# Tuning a nanobody against PTS sugar transporter subunit IIA

Target, from Rhizobium fredii: MNISDILTQEHVVIDLGAASKGQLLHRFAKSASRSLGIDEGEIFRALSNREKLGSTGIGEGIAIPHAHLRGIAAPFFLFVRLKKPIDFESIDDIPVDIVCFLLTPTEGTATH

Starting nanobody: EVQLVESGGGLVQAGGSLRLSCVASGITYGLFAMAWYRQPPGNERDWVATIIIGFTRYADSVKGRFTVSRDNAKNTLYLQMNSLEPEDTATYYCWDYINQIWGQGTLVTVSS

Here is the predicted structure of the unmutated complex.
């Protein structure tokens, strides 16, 4: 099974240009905002805050930037192949060219 | 709490097949970024396969013989292992990239 068999064209971006991790997160937040109808700044902050806890670069040129997001009922994802690999501070120090963004519904929680 | 429990390991002759399962509990939104690892006797844990949404990747040593898949309705990750070789003998572990949790492992022994 390969990615083209599972993902539709609207969930895949090929040869995306981005100069940095920050630029990539901004571009995704803008795209996700249009699709979800959720504030772009909220999406960017969620992803950025998760990234500050430790890189989501999992090695072998792959990153999985992810965050919980209020206001969605189901996971939202976007698979990206970058035109040029970028530094993602991955655990193996290999620049990333495959990025899978994932936004998940917030869990119910008793903490406030 | 998220927990992962592997099963399906056992003794199998070379050339045989085996399907491993990894059942997750405490998951609220499905298994989106998972991997299989294995630890041969007396060796370090080695990466086997990754599945991120619909994207899959395999270690060179198992390509064409092993298939990772999942059933989110059952919160279960699978590893179908075909054409098994004695070098595939190991304890197999599932890994959740999002929750950063290991399973307890299931032993596979491949006899010649």
């Amino acid at each position: 099974m390969n990615i083209s068999d599972i993902l539709t064209q609207e969930h895949v971006v090929i040869d995306l240009g981005a100069a940095s991790k920050g630029q990539l997160l901004h571009r995704f937040a803008k795209s996700a905002s249009r699709s979800l109808g959720i504030d772009e700044g909220e999406i960017f902050r969620a992803l950025s805050n998760r990234e500050k806890l430790g890189s989501t670069g999992i090695g072998e040129g792959i990153a999985i930037p992810h965050a919980h997001l209020r206001g969605i009922a189901a996971p939202f994802f976007l698979f990206v192949r970058l035109k040029k690999p970028i530094d993602f501070e991955s655990i193996d120090d290999i620049p990333v060219d495959i990025v899978c963004f994932l936004l998940t519904p917030t869990e119910g929680t008793a903490t406030h | 709490e998220v927990q992962l429990v592997e099963s399906g390991g056992g003794l199998v002759q070379a050339g045989g097949s085996l399907r491993l399962s990894c059942v997750a509990s405490g998951i609220t939104y499905g298994l989106f970024a998972m991997a299989w690892y294995r630890q041969p006797p007396g060796n370090e844990r080695d990466w086997v396969a990754t599945i991120i949404i619909g994207f899959t990747r395999y270690a060179d040593s198992v390509k064409g013989r092993f298939t990772v898949s999942r059933d989110n309705a059952k919160n279960t990750l699978y590893l179908q292992m075909n054409s098994l070789e004695p070098e595939d003998t190991a304890t197999y572990y599932c890994w959740d990239y999002i929750n950063q949790i290991w399973g307890q492992g299931t032993l596979v022994t491949v006899s010649s």

Residues are numbered sequentially along each chain, without an antibody numbering scheme. All structures and binding effects here come from computation, not laboratory measurement.

The target's site is largely hydrophobic. Strands contribute Phe77, Cys100 and Leu102, and loops add Ile58, Ile62, Ile64 and Pro75. Its polar residues include Arg50, Glu60, His66 and Glu107. The nanobody approaches with all three binding loops: Phe32 in CDR1; Ile52, Ile53, Phe55 and Arg57 in CDR2; and Tyr97 and Ile98 in CDR3. Each mutant is built from and compared with the working design, the best so far.

## 1. T28V

With T28V, the binder is predicted to hold the target about as tightly as before. Neither threonine nor valine at this CDR1 position keeps a lasting contact, so trading a hydroxyl for a methyl probably matters little. Thr28 stays.

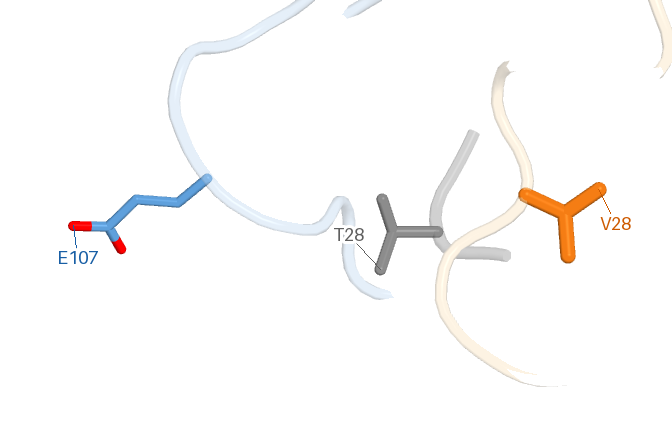
T28V near target Glu107, with the old side chain gray, the new one orange and target residues blue. Throughout, dashed lines are the polar contacts of just the one model drawn; the discussion ignores those that don't recur across predictions.

## 2. F32L+I53L+R57Y+I98V

The predicted grip of F32L+I53L+R57Y+I98V loosens greatly, and the mutant is dropped. Four interface residues change together, including binder Arg57, which hydrogen-bonds to the backbone of target Glu60. The mutant cannot be placed reliably on the target, so its contacts are unknown and no single mutation can be blamed.

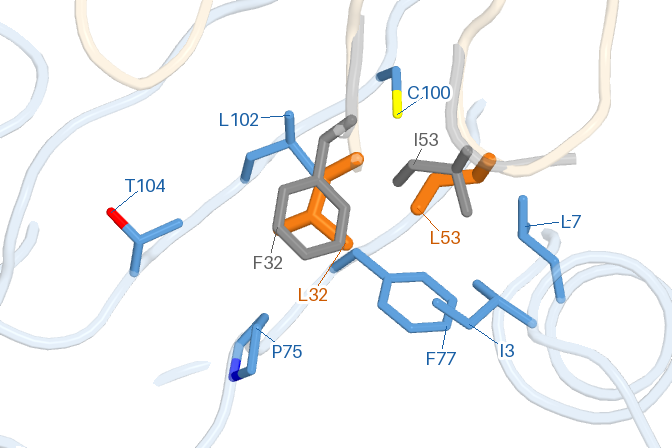
I53L and F32L beside target Pro75, Phe77, Cys100 and Leu102.

## 3. T28A

Mutant T28A shows essentially no change in computed affinity. Alanine, like valine, finds no regular partner on the target, suggesting that this side chain contributes little at this stage. The working design is unchanged.

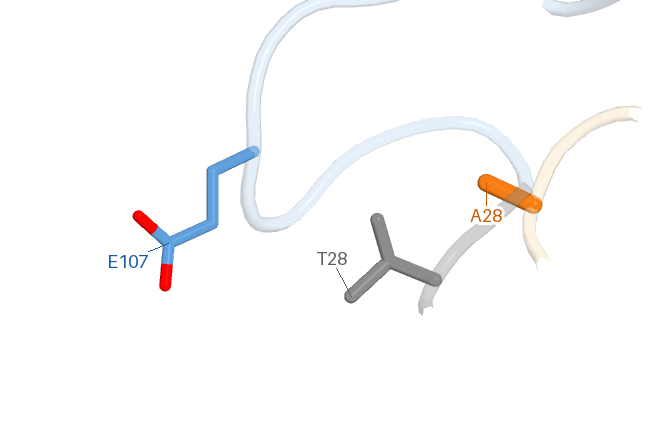
T28A near target Glu107.

## 4. I98Y

In the model, I98Y performs like the working design. Binder Ile98 lies against target His66 and Leu102; tyrosine keeps Leu102 but exchanges His66 for Thr104. The binder shifts, bringing its Arg57 into a salt bridge with target Asp97 but also near the like charge of target Arg81. Gains and losses may cancel, and isoleucine stays.

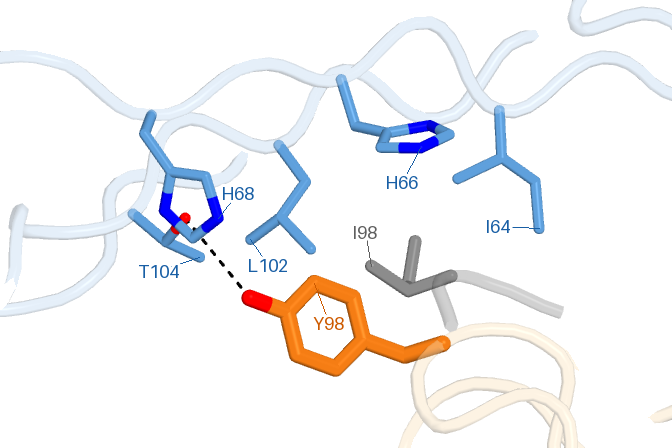
I98Y with target His66, Leu102 and Thr104.

## 5. Y29F+I53V+F55Y+T56S

Against the target, Y29F+I53V+F55Y+T56S makes for a binder of similar predicted strength. Binder Phe29 meets target Pro75, Pro105 and Gly108, where tyrosine only grazes Pro75. In CDR2, Tyr55 adds target Ile3, the shorter Val53 loses target Cys100, and position 56 stays out of contact. The individual effects cannot be separated, and none is kept.

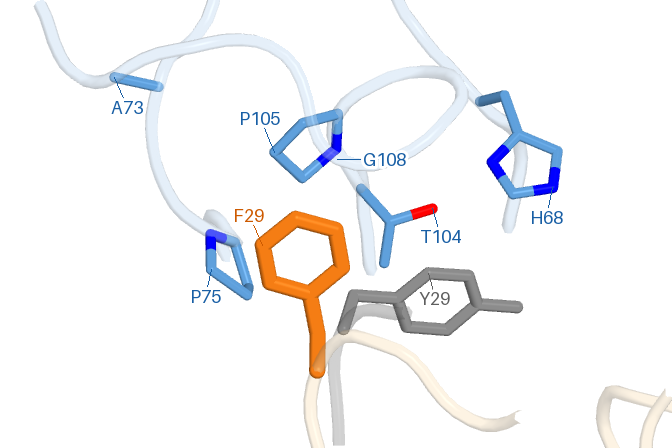
Y29F with target Pro75, Pro105 and Gly108.

## 6. N99R

With N99R, the binder is predicted to bind more tightly. Asn99 in CDR3 has no lasting partner, whereas arginine lies along target Glu107 and forms a salt bridge with it. Its length and positive charge suit this acidic loop residue and probably explain the gain. N99R enters the working design.

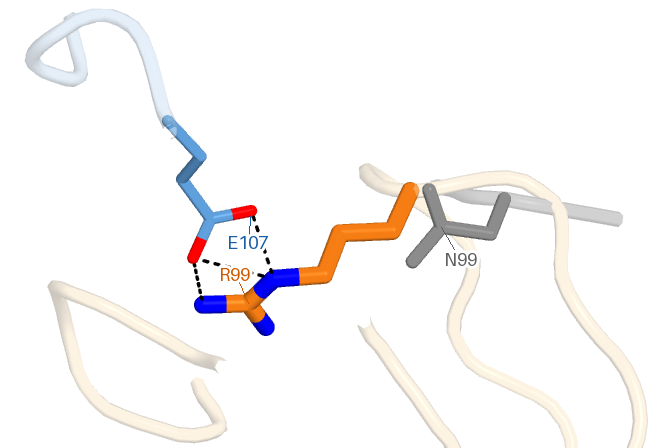
N99R beside target Glu107.

## 7. F55R

The modelled grip of F55R loosens sharply. Binder Phe55 rests on a nonpolar patch formed by target Ile62, Phe79 and Ile98. The mutant has no dependable position on the target, but a charge would plausibly be costly on such a patch. Phe55 stays.

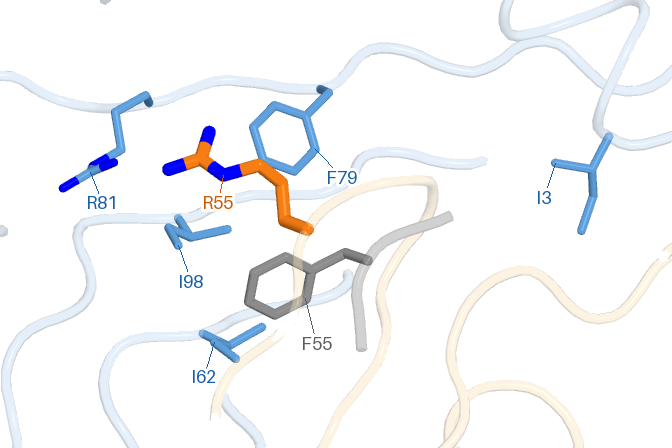
F55R with target Ile62, Phe79, Arg81 and Ile98.

## 8. Y97R

Mutant Y97R suffers a large loss in predicted affinity and is discarded. Arginine still touches target Ile58 and Ile64, as the CDR3 tyrosine does, while binder Ile53 loses target Ile6. The same neighbours need not mean the same fit: two isoleucines suit an aromatic ring but offer nothing to compensate a charge.

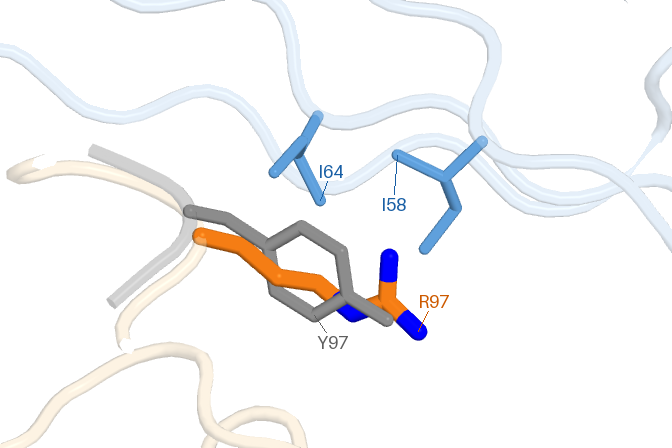
Y97R with target Ile58 and Ile64.

## 9. I53L+G54A+F55L+Q100E

In the model, I53L+G54A+F55L+Q100E outperforms the working design. Binder Leu53 meets target Phe79 in place of Ile6 and Phe77, Ala54 brushes target Ile3 and Leu7, and Leu55 keeps only target Ile62. In CDR3, Glu100 forms a salt bridge with target Arg50, where glutamine had no partner. Hydrophobic repacking, the new bridge or both could be responsible. All four mutations are carried forward.

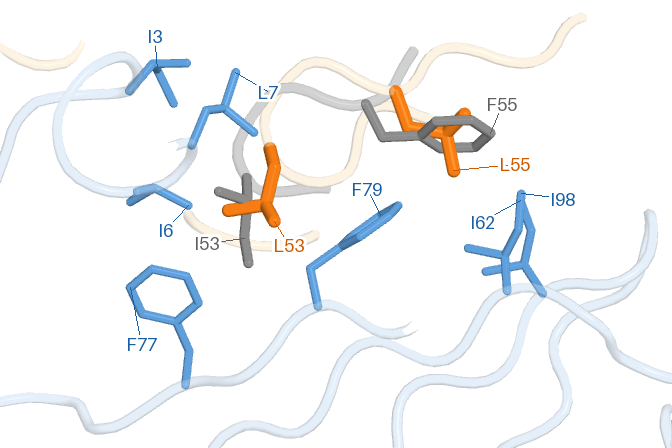
I53L and F55L with target Ile6, Ile62, Phe77 and Phe79.

## 10. F32L

Against the target, F32L makes for a better binder by prediction. In the working design, Phe32 of CDR1 contacts target Phe77 and Leu102; leucine keeps Leu102 and meets Pro75 instead. The smaller, branched side chain may fit more comfortably beside the altered CDR2. F32L is adopted.

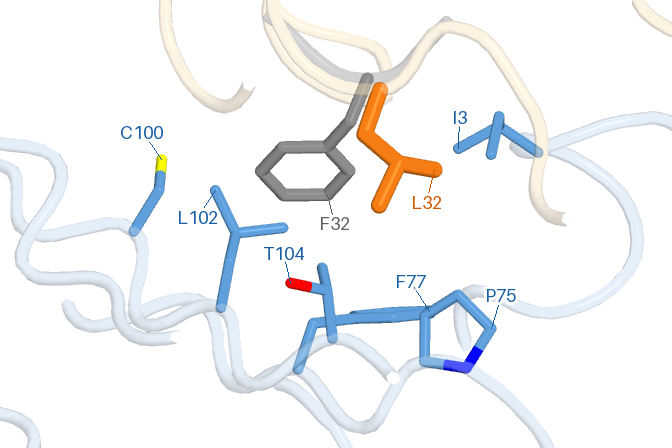
F32L with target Pro75, Phe77 and Leu102.

## 11. I98V

With I98V, the binder is expected to bind about as tightly. Valine keeps target Leu102 and trades His66 for Thr104, while binder Glu100 gains a hydrogen bond to His66. Since tyrosine was also tolerated earlier, this position seems flexible about size. Isoleucine stays.

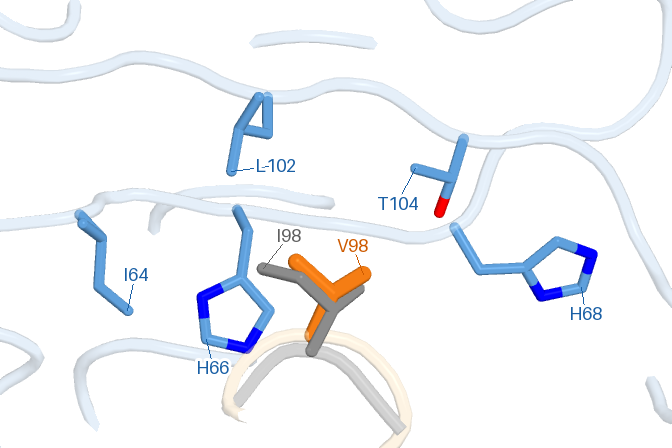
I98V with target His66, Leu102 and Thr104.

## 12. I27D+T50N+A54V+I98S

The computed grip of I27D+T50N+A54V+I98S loosens greatly. Binder Asp27 and Asn50 remain marginal contacts, Val54 adds target Ile3, and Ser98 touches only target Leu102. Binder Thr28, which by now hydrogen-bonds to target Glu107, loses that partner despite new bonds elsewhere to target His66. This loss, the acid near Glu107 or the small polar serine could each contribute. The set is rejected.

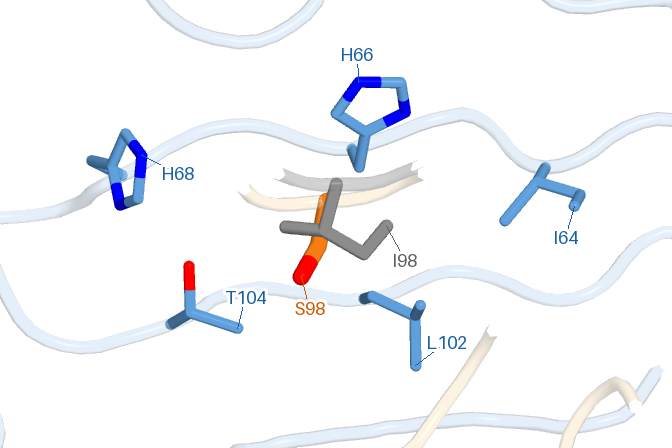
I98S with target His66 and Leu102.

## 13. R99H

Mutant R99H shows a loss in predicted affinity. Histidine, shorter and mostly uncharged, gives up the salt bridge to target Glu107 and only skims target His68. Binder Thr28 also loses its backbone hydrogen bond to Glu107, suggesting that arginine helps hold this glutamate against CDR1. Arg99 stays.

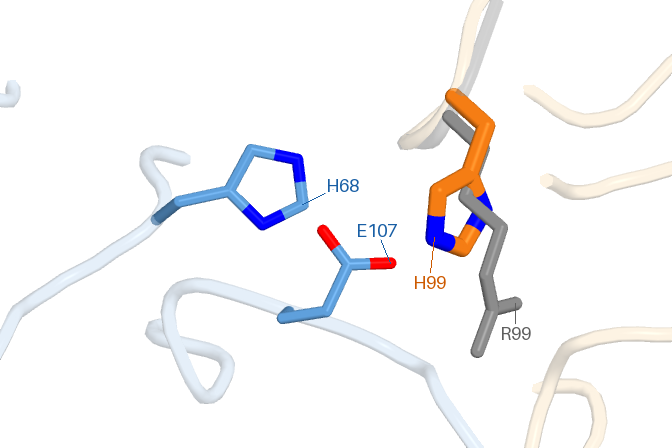
R99H with target His68 and Glu107.

## 14. I52T

In the model, I52T underperforms the working design. Ile52 of CDR2 sits against target Ile64 and Cys100, which the smaller, more polar threonine hardly reaches. New contacts elsewhere, including binder Ala33 with target Ile64, apparently fail to make up for the lost packing. Ile52 stays.

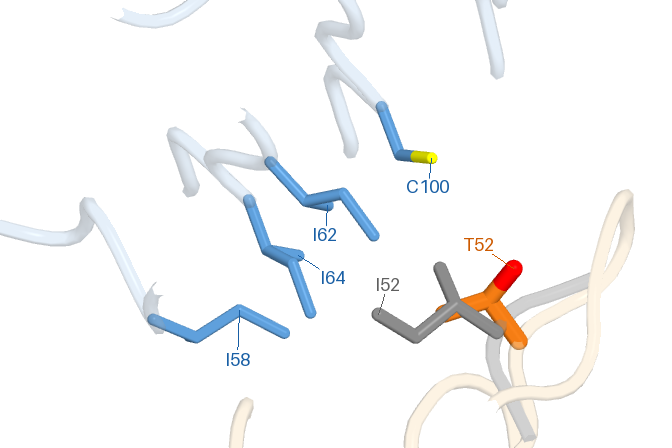
I52T with target Ile64 and Cys100.

## 15. E100R

Against the target, E100R leaves predicted binding about the same. The salt bridge to target Arg50 gives way to two neighbouring positive charges, while binder Ile98 gains target Thr104. The contacts do not readily explain this tolerance, but it suggests that the bridge contributes little. Glu100 is retained.

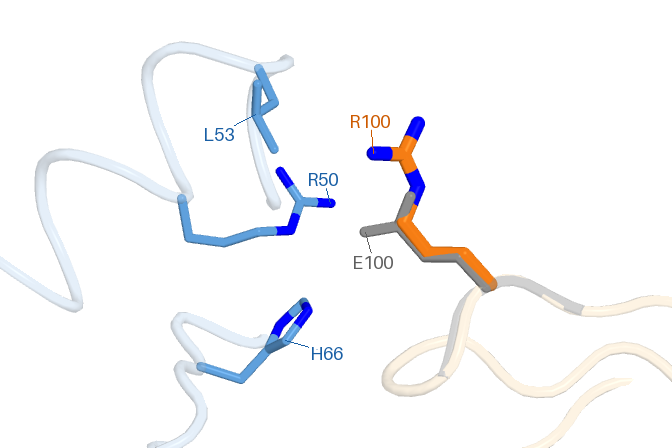
E100R with target Arg50 and His66.

## 16. R99N

With R99N, the binder is predicted to bind less tightly. The original asparagine only grazes target His68, and both the salt bridge and binder Thr28's hydrogen bonds to target Glu107 disappear. This reversal supports the value of arginine even after the other changes, and Arg99 stays.

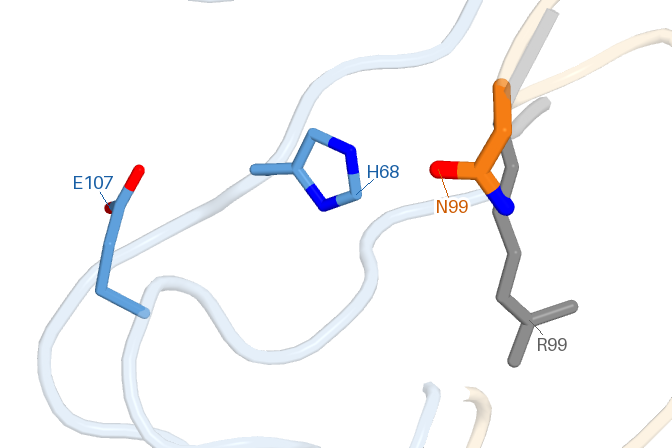
R99N with target His68 and Glu107.

## 17. I52F

The predicted grip of I52F loosens greatly. Phenylalanine keeps target Ile64 and Cys100 and adds Ile62, but neighbouring binder Leu53 loses target Phe77. The ring may be too bulky, displacing the loop. With threonine also unfavorable, the space seems matched to isoleucine, which stays.

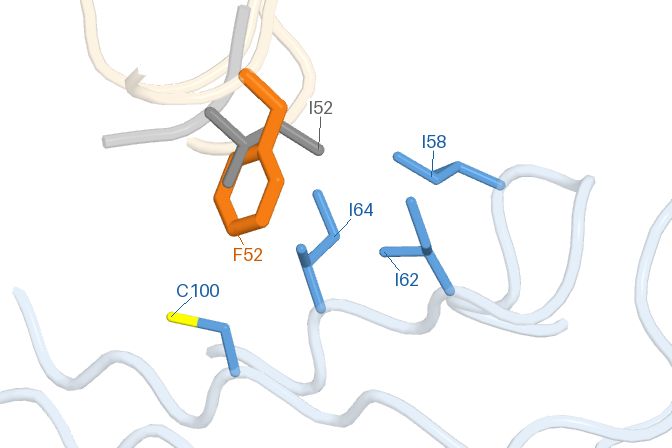
I52F with target Ile62, Ile64 and Cys100.

## 18. L32Y+L53F+L55I+E100Y

Mutant L32Y+L53F+L55I+E100Y loses computed affinity and is not kept. Binder Tyr32 retains target Pro75 and Leu102. Phe53 keeps target Phe77 but exchanges Leu7 and Leu102 for Cys100, and Ile55 moves from target Ile62 to Phe79. Tyr100 replaces the salt bridge to target Arg50 with packing and a hydrogen bond. The larger rings may crowd the interface, though no mutation is isolated.

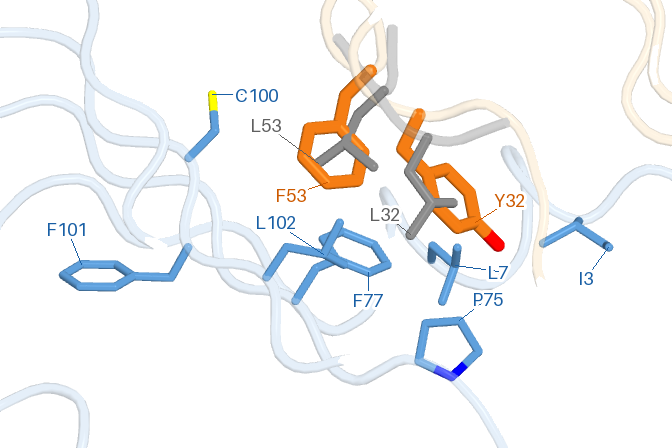
L32Y and L53F with target Leu7, Pro75, Phe77, Cys100 and Leu102.

## The final design

The best design overall carries F32L+I53L+G54A+F55L+N99R+Q100E. It is predicted to bind far better than the starting nanobody, with a confidently modelled interface.

Final nanobody: EVQLVESGGGLVQAGGSLRLSCVASGITYGLLAMAWYRQPPGNERDWVATIILALTRYADSVKGRFTVSRDNAKNTLYLQMNSLEPEDTATYYCWDYIREIWGQGTLVTVSS

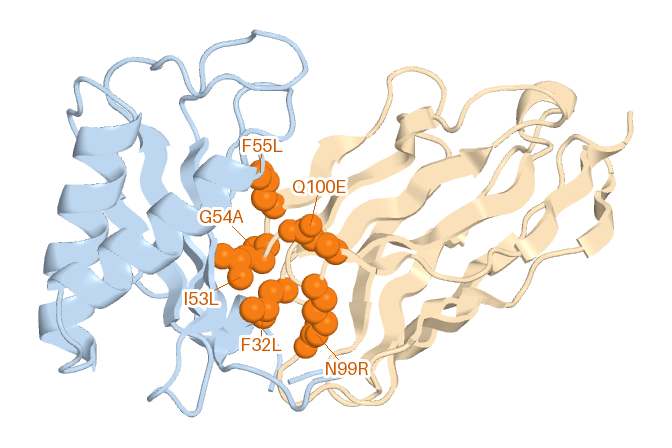
The final complex, with the target pale blue, the binder pale orange and side chains that differ from the start as orange spheres.

## What this target wants

The predictions favor closely fitted, uncharged side chains over the target's hydrophobic surface. Binder Ile52 covers target Ile64 and Cys100, Tyr97 covers target Ile58 and Ile64, and Leu32 meets target Pro75 and Leu102. Binder Leu53, Ala54 and Leu55 extend the packing to target Leu7, Phe77 and Ile62, although their benefit is seen only as part of a group. Binder position 98 accepts isoleucine, valine or tyrosine against target Leu102.

Among polar contacts, the predictions favor arginine at binder position 99, paired with target Glu107, which binder Thr28 also hydrogen-bonds in the final design. Charge at binder position 100 matters much less. Binder Arg57 is prudent to keep, though it was never changed alone.

The modelled results argue against arginine at binder positions 55 and 97, a small polar or bulky aromatic residue at 52, and shorter, uncharged replacements for Arg99.